# Fitting a nanobody to the helical face of an Hpt domain

A helical surface that mixes hydrocarbon side chains with charged ones poses a double problem. A binder has to cover the nonpolar patches, yet any polar group it strips of water needs a new partner. The Hpt domain protein from Paraburkholderia presents such a surface, with alanine, leucine and valine lying among histidines, arginines and acidic residues.

Target sequence: MKPVGATKQAGFAGDPHLLQQKALELAGGDHVTARRLLEMIAQTDRTALAALRDSFRTASWDGVGSAAHRIAGSARMLECHEVFALLTRLEAAARGRDIVLATALLPHVADALGELGASIGKALTSTD

Starting nanobody: EVQLVESGGGVVQPGGSLRLSCAASGRTSRILAMYWYRQAAGIERELIASITSKGPTFYVDSVKGRFTISRDNSENTMYLQMNSLRAEDTGLYYCASWNTSSSRFDEAYDDWGQGTLVTVSS

The predicted pose of the binder on its target:
Amino acid sequence: MKPVGATKQAGFAGDPHLLQQKALELAGGDHVTARRLLEMIAQTDRTALAALRDSFRTASWDGVGSAAHRIAGSARMLECHEVFALLTRLEAAARGRDIVLATALLPHVADALGELGASIGKALTSTD
Amino acid sequence: EVQLVESGGGVVQPGGSLRLSCAASGRTSRILAMYWYRQAAGIERELIASITSKGPTFYVDSVKGRFTISRDNSENTMYLQMNSLRAEDTGLYYCASWNTSSSRFDEAYDDWGQGTLVTVSS
Repeated sequence: MKPVGATKQAGFAGDPHLLQQKALELAGGDHVTARRLLEMIAQTDRTALAALRDSFRTASWDGVGSAAHRIAGSARMLECHEVFALLTRLEAAARGRDIVLATALLPHVADALGELGASIGKALTSTD
Repeated sequence: EVQLVESGGGVVQPGGSLRLSCAASGRTSRILAMYWYRQAAGIERELIASITSKGPTFYVDSVKGRFTISRDNSENTMYLQMNSLRAEDTGLYYCASWNTSSSRFDEAYDDWGQGTLVTVSS
């Protein structure tokens, strides 16, 4: 059952089950590759978030735009629509030099990436 | 598709307090963040505070420490507690929500309230 149009939860970065399904699709059905893909995306997003924070600290709006662009691409691959929307808005704010909006978005982006990282973690560590 | 109604504006002396409310209705489960903007006469509308659906907040420096944004999820209502008000806080205060369309990559969009007037005068 795939009720694509019935999803009503705002702010969810991704259901661990849906993340597993998407990673497996991207990996051509290979479970080992799918796991490595999720691990790589989680690490890439952590690195990009750190770069994003550093770019804010140094007022590098080109850096903010570039980091946001990379995370948005990652989110698009995983079909994490809310994360994609947040990061494309941040990229646009940075490129348009809407500094107040860009700064307001940072806590929301950090929260959304934290949620995504947690969901990936659950997808990778099916614990007892 | 999200309807926003502000209330709580009024006239207050410098140093006074007001609490603004923004009641949201409609597709409120799609709200990613909510915002307070203000517009003084002759000036473009400016963002002053925001709160995300998960709780993180942001304030511009001119209101930090004096204004507090909060949200009551059970009532779909956002608040702005404004303390130590100054004459420069006078203006029209707008509530805005930033919402997802629930389409895959279709963009999020803003809904706006009509504004509530705050006058700080002496």

The structures here are computed rather than measured, so every effect on binding is a prediction. Numbering runs sequentially along each chain and follows no antibody scheme. Each mutant is compared with the parent, the best design up to that point.

## L32I

Binder L32, in CDR1, rests against target A10. With isoleucine in its place, the mutant scores below the parent and has no reliably modeled binding position. The two side chains are isomers, so the cost probably lies in shape: isoleucine branches closer to the backbone.

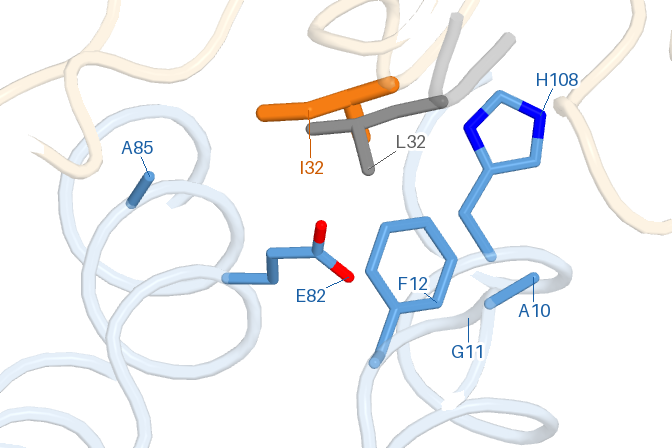
L32I near target A10, F12 and E82, with the old side chain gray, the new one orange and target residues blue. Throughout, dashed lines are the polar contacts of just the one model drawn; the text follows the consensus of the predictions, so the two can differ.

## L32Y

Tyrosine replaces the same leucine beside target A10. This mutant comes out behind in the prediction, and its placement is uncertain. A rigid ring with a polar tip may fit the space poorly.

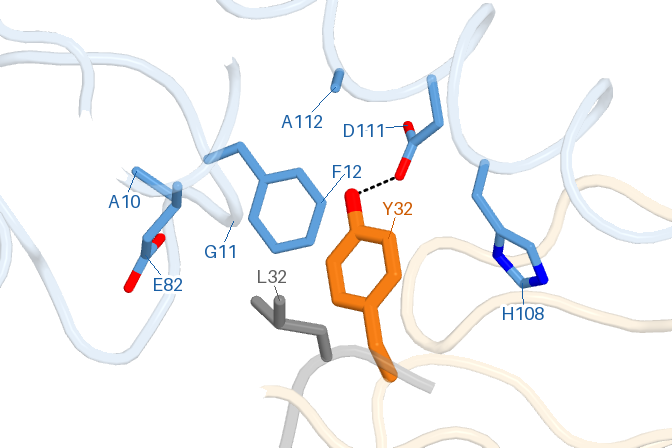
L32Y with target A10, F12, E82 and H108.

## S53L

In CDR2, binder S53 makes no lasting contact with the target. Leucine here scores below the parent. No dependable complex emerges, and the contacts do not explain the loss.

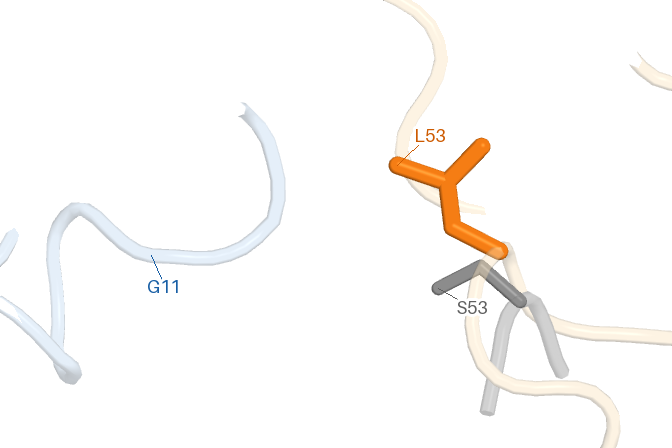
S53L beside target G11.

## T52I

Binder T52 lies against target H108. Changing it to isoleucine puts the mutant behind in the prediction and leaves its docking unresolved. Both residues are β-branched, which points to the lost hydroxyl or the added bulk as a likely cause.

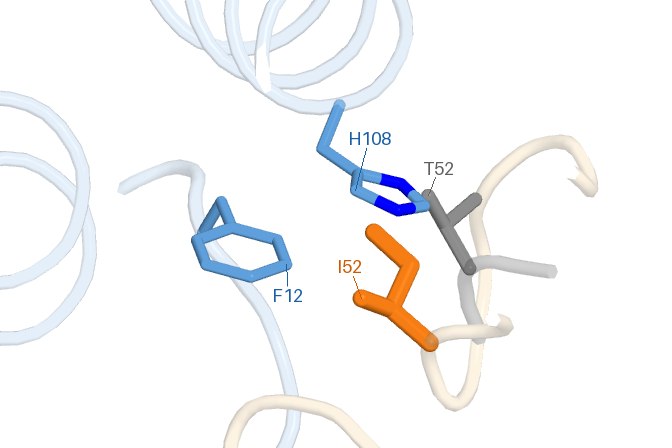
T52I with target F12 and H108.

## R104S

Binder R104, in CDR3, only grazes target H81. The serine mutant scores about level with the parent and is not carried forward. Serine brushes the same histidine, suggesting that arginine's length and charge contribute little here.

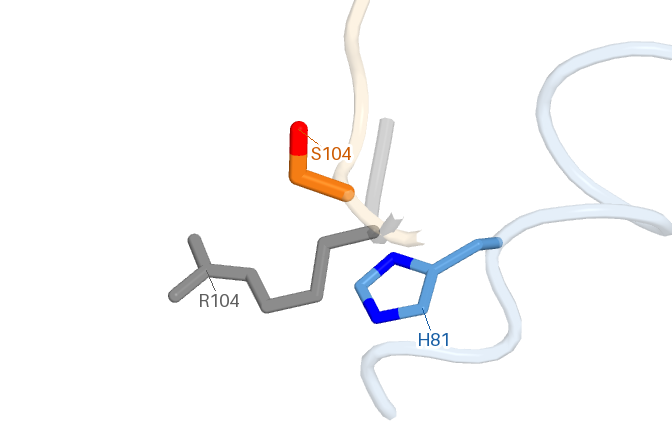
R104S beside target H81.

## K54Y

Binder K54 forms a salt bridge with target E115. With tyrosine substituted, the design scores below the parent and cannot be placed with confidence. A neutral ring cannot supply the ion pair, which plausibly accounts for the drop.

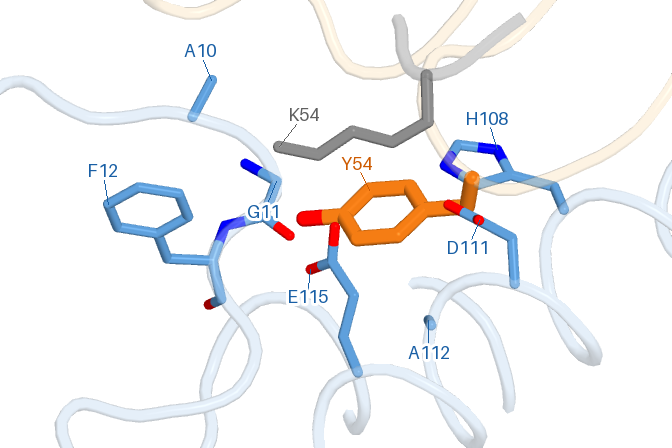
K54Y laid onto the parent's pose, with target H108, D111 and E115.

## F58Y+R104N

Binder F58 covers target V100, T103 and A104, while binder R104 skims target H81. The double mutant with tyrosine and asparagine comes out behind in the prediction, without a trustworthy binding geometry. Since position 104 tolerates serine, suspicion falls on the hydroxyl added at a largely nonpolar patch, although neither substitution is tested alone.

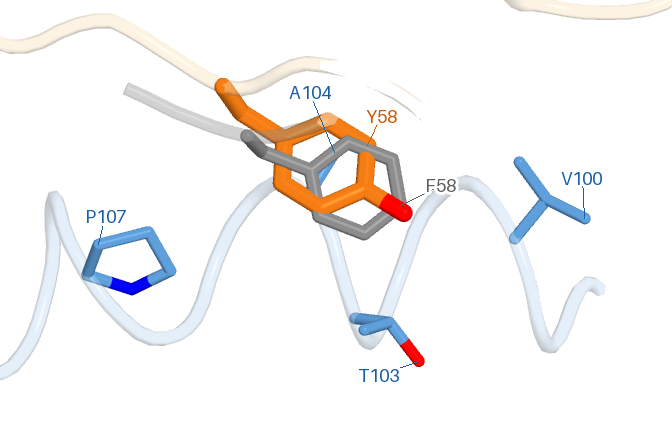
F58Y with target V100, T103, A104 and P107.

## W98F

In CDR3, binder W98 sits on target A85, L86 and R89. Phenylalanine here scores above the parent, and this mutant becomes the new parent. The smaller ring meets the same residues while the nanobody shifts, so it may let the two surfaces settle together more comfortably.

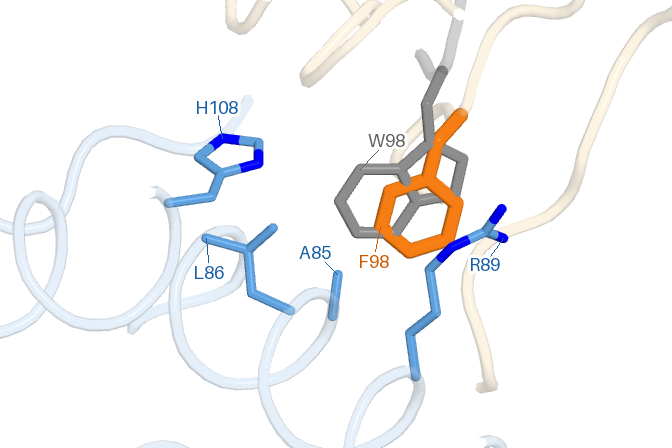
W98F with target A85, L86, R89 and H108.

## P56S

Binder P56, in CDR2, is only just in reach of target D111. The serine mutant comes out ahead in the prediction and is carried forward.

S56 forms a hydrogen bond to target D111, and the binder moves. Its S50 gains a hydrogen bond to target H108, its K54 packs against target E115, and its F105 reaches target F84, while its L47 leaves target L101. Proline has no hydrogen-bond donor and restricts the backbone, so both polarity and loop freedom could contribute.

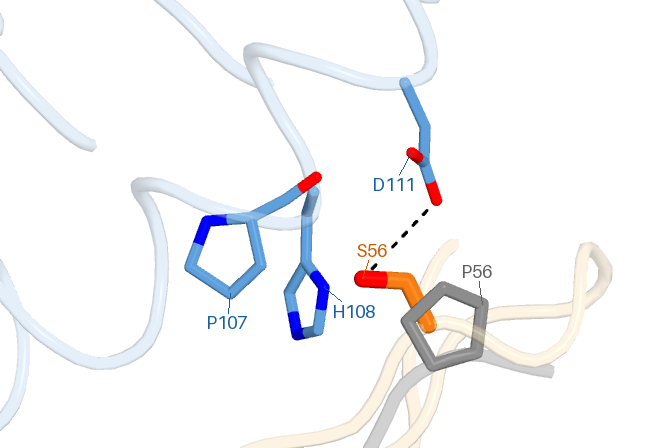
P56S with target P107, H108 and D111.

## L32Y on the W98F+P56S parent

Binder L32 now contacts target E82, and tyrosine again takes its place. The mutant scores far below the parent, with no well-defined complex. Together with the earlier substitutions here, this suggests a preference for leucine's shape that survives a change of pose.

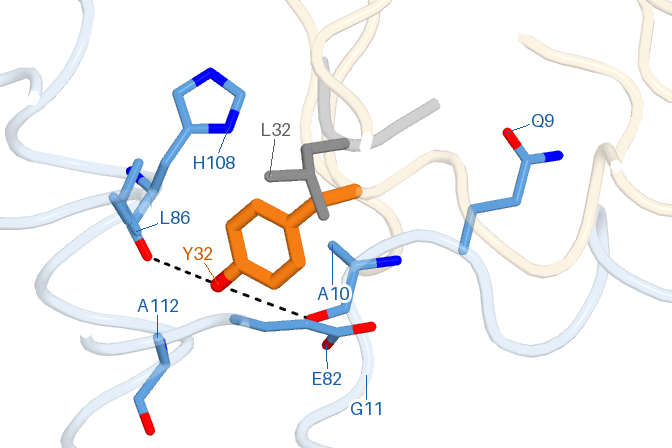
L32Y with target Q9, E82, L86 and H108.

## S56Y+F105Y

Tyrosines replace binder S56, which hydrogen-bonds to target D111, and binder F105, which lies against target E79, H81 and F84. In the prediction, the pair comes out behind.

The pose changes, and Y56 leans on target P107 without the bond to D111. Y105 keeps its neighbors and adds target R76, while binder A33 meets target H108. The added contacts may not offset the bulk at 56 or the hydroxyl at 105, but the two effects cannot be separated.

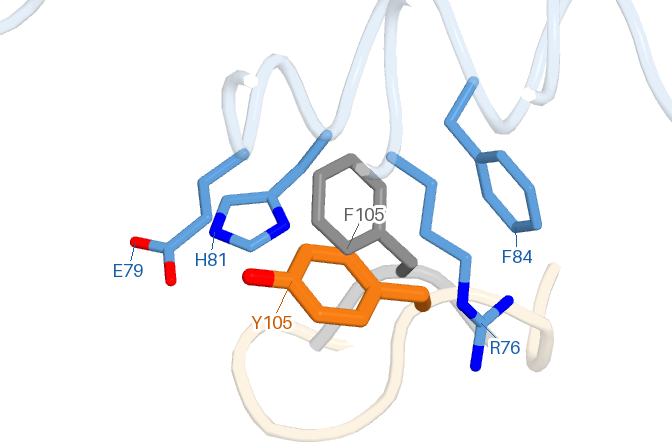
F105Y with target R76, E79, H81 and F84, the parent laid onto the new pose.

## F58K

Lysine replaces binder F58 over target V100, T103 and A104. The result falls far below the parent, and the model settles on no convincing placement. Lysine probably costs twice, removing a flat hydrophobic face and bringing a charge to a patch with no acidic partner.

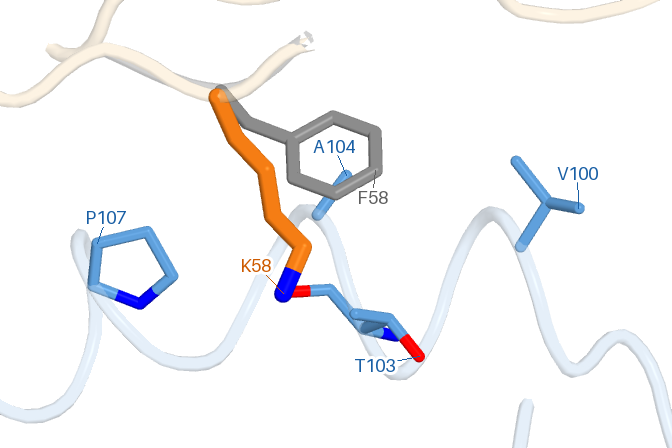
F58K laid onto the parent's pose, with target V100, T103, A104 and P107.

## K54D+F105S

Binder K54 pairs with target E115, and binder F105 covers target E79, H81 and F84. Changed to aspartate and serine, they leave the mutant far behind in the prediction, its orientation undetermined. Aspartate would be expected to repel E115, and serine is too small to cover what the ring covers. Either or both could be responsible.

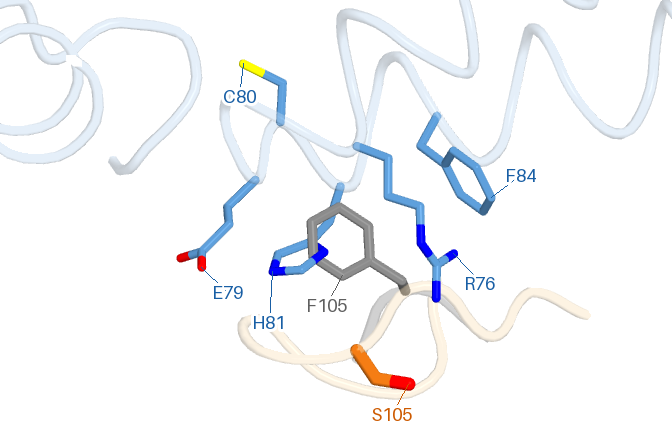
F105S with target R76, E79, H81 and F84.

## Y35F

Binder Y35 makes only glancing contact with target R89, L101 and L105. Removing its hydroxyl to give phenylalanine lifts the mutant above the parent, and the substitution is kept.

F35 packs against target L101 as the nanobody readjusts. Binder A33 meets target H108, binder L47 regains L101, and binder T52 reaches target P107. The hydroxyl may have held the ring away from a nonpolar surface. Binder S56 loses its hydrogen bond to target D111, so that bond appears dispensable in this arrangement.

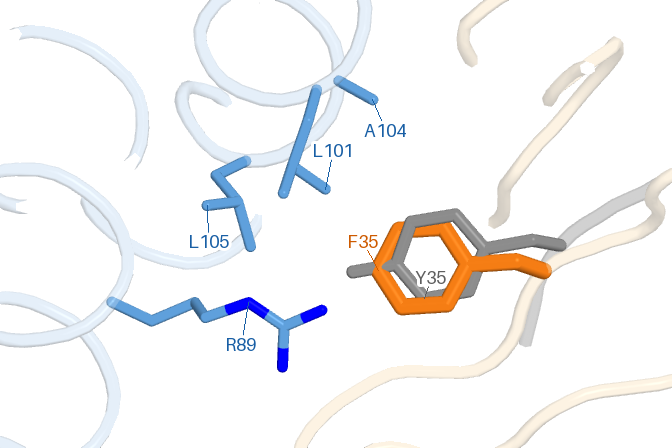
Y35F with target R89, L101, A104 and L105.

## F98W

Binder F98, resting on target A85, L86 and R89, reverts to tryptophan. The reversion scores below the parent. The binder shifts, and W98 retains only R89 as a packing partner. Phenylalanine is thus favored in two backgrounds, which supports the idea that the indole is too bulky here.

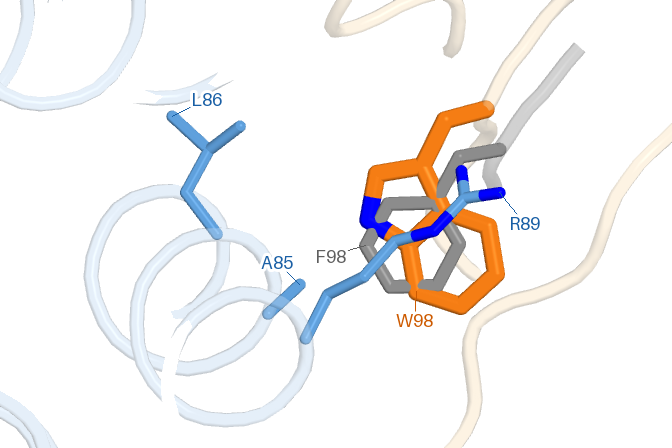
F98W with target A85, L86 and R89.

## T100I+F105W

In CDR3, binder T100 touches target E82, and binder F105 lies against target R76, E79, H81 and F84. With isoleucine and tryptophan in these places, the mutant comes out ahead in the prediction and becomes the parent.

I100 spans target H81 and E82. W105 keeps target R76, H81 and F84, gives up E79, and gains a backbone hydrogen bond with H81. Fuller coverage around that histidine is a plausible reason, though the credit belongs to the pair.

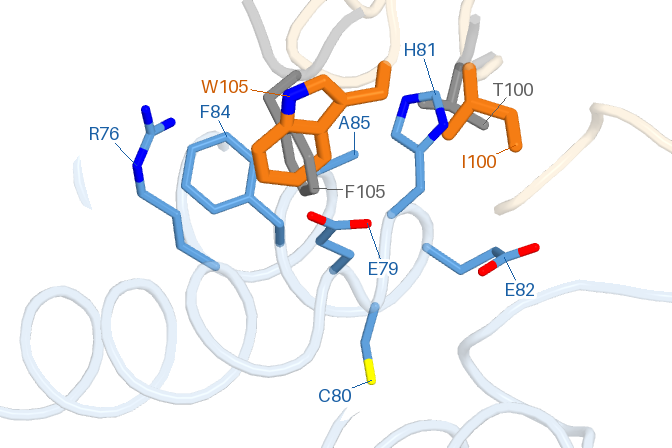
T100I+F105W with target R76, H81, E82 and F84.

## Y35F+P56S+W98F+T100I+F105W

The best design overall carries these five substitutions. It scores far above the starting nanobody, and its interface is predicted with confidence.

Final sequence: EVQLVESGGGVVQPGGSLRLSCAASGRTSRILAMFWYRQAAGIERELIASITSKGSTFYVDSVKGRFTISRDNSENTMYLQMNSLRAEDTGLYYCASFNISSSRWDEAYDDWGQGTLVTVSS

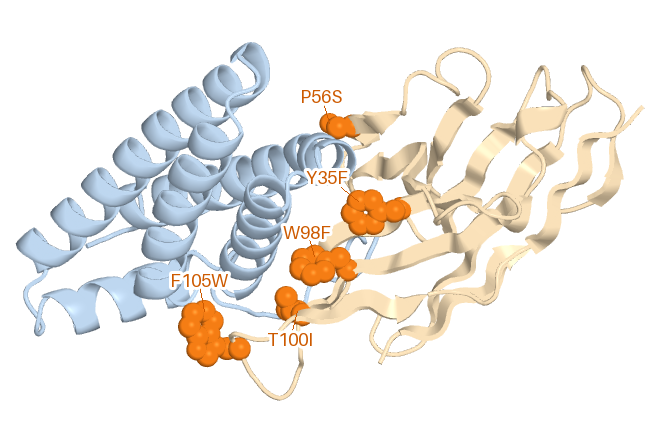
The whole final complex, with the target pale blue, the binder pale orange and side chains that differ from the start as orange spheres.

## What this target wants from a binder

The predictions favor plain hydrophobic rings over the nonpolar patches: binder F35 on target L101, binder F58 on target V100, T103 and A104, and binder F98 on target A85, L86 and R89. Leucines complete the cover, with binder L47 on target V100, L101 and A104, and binder L32 on target E82 and L86. Around target H81, the larger binder pair I100 and W105 is preferred.

The polar parts of the target call for small donors and opposite charges. Binder S50 and T52 hydrogen-bond to target H108 and D111, respectively, and binder D110 forms a salt bridge with target R89. Binder K54 lies against the acidic target residues D111 and E115. Serine is favored over proline at binder position 56, even though its own hydrogen bond does not persist.

The predictions argue against isoleucine or tyrosine at binder position 32, larger hydrophobic residues at 52 and 53, and loss of the lysine at 54. They also disfavor a hydroxyl on the ring at 35, lysine at 58 and tryptophan at 98.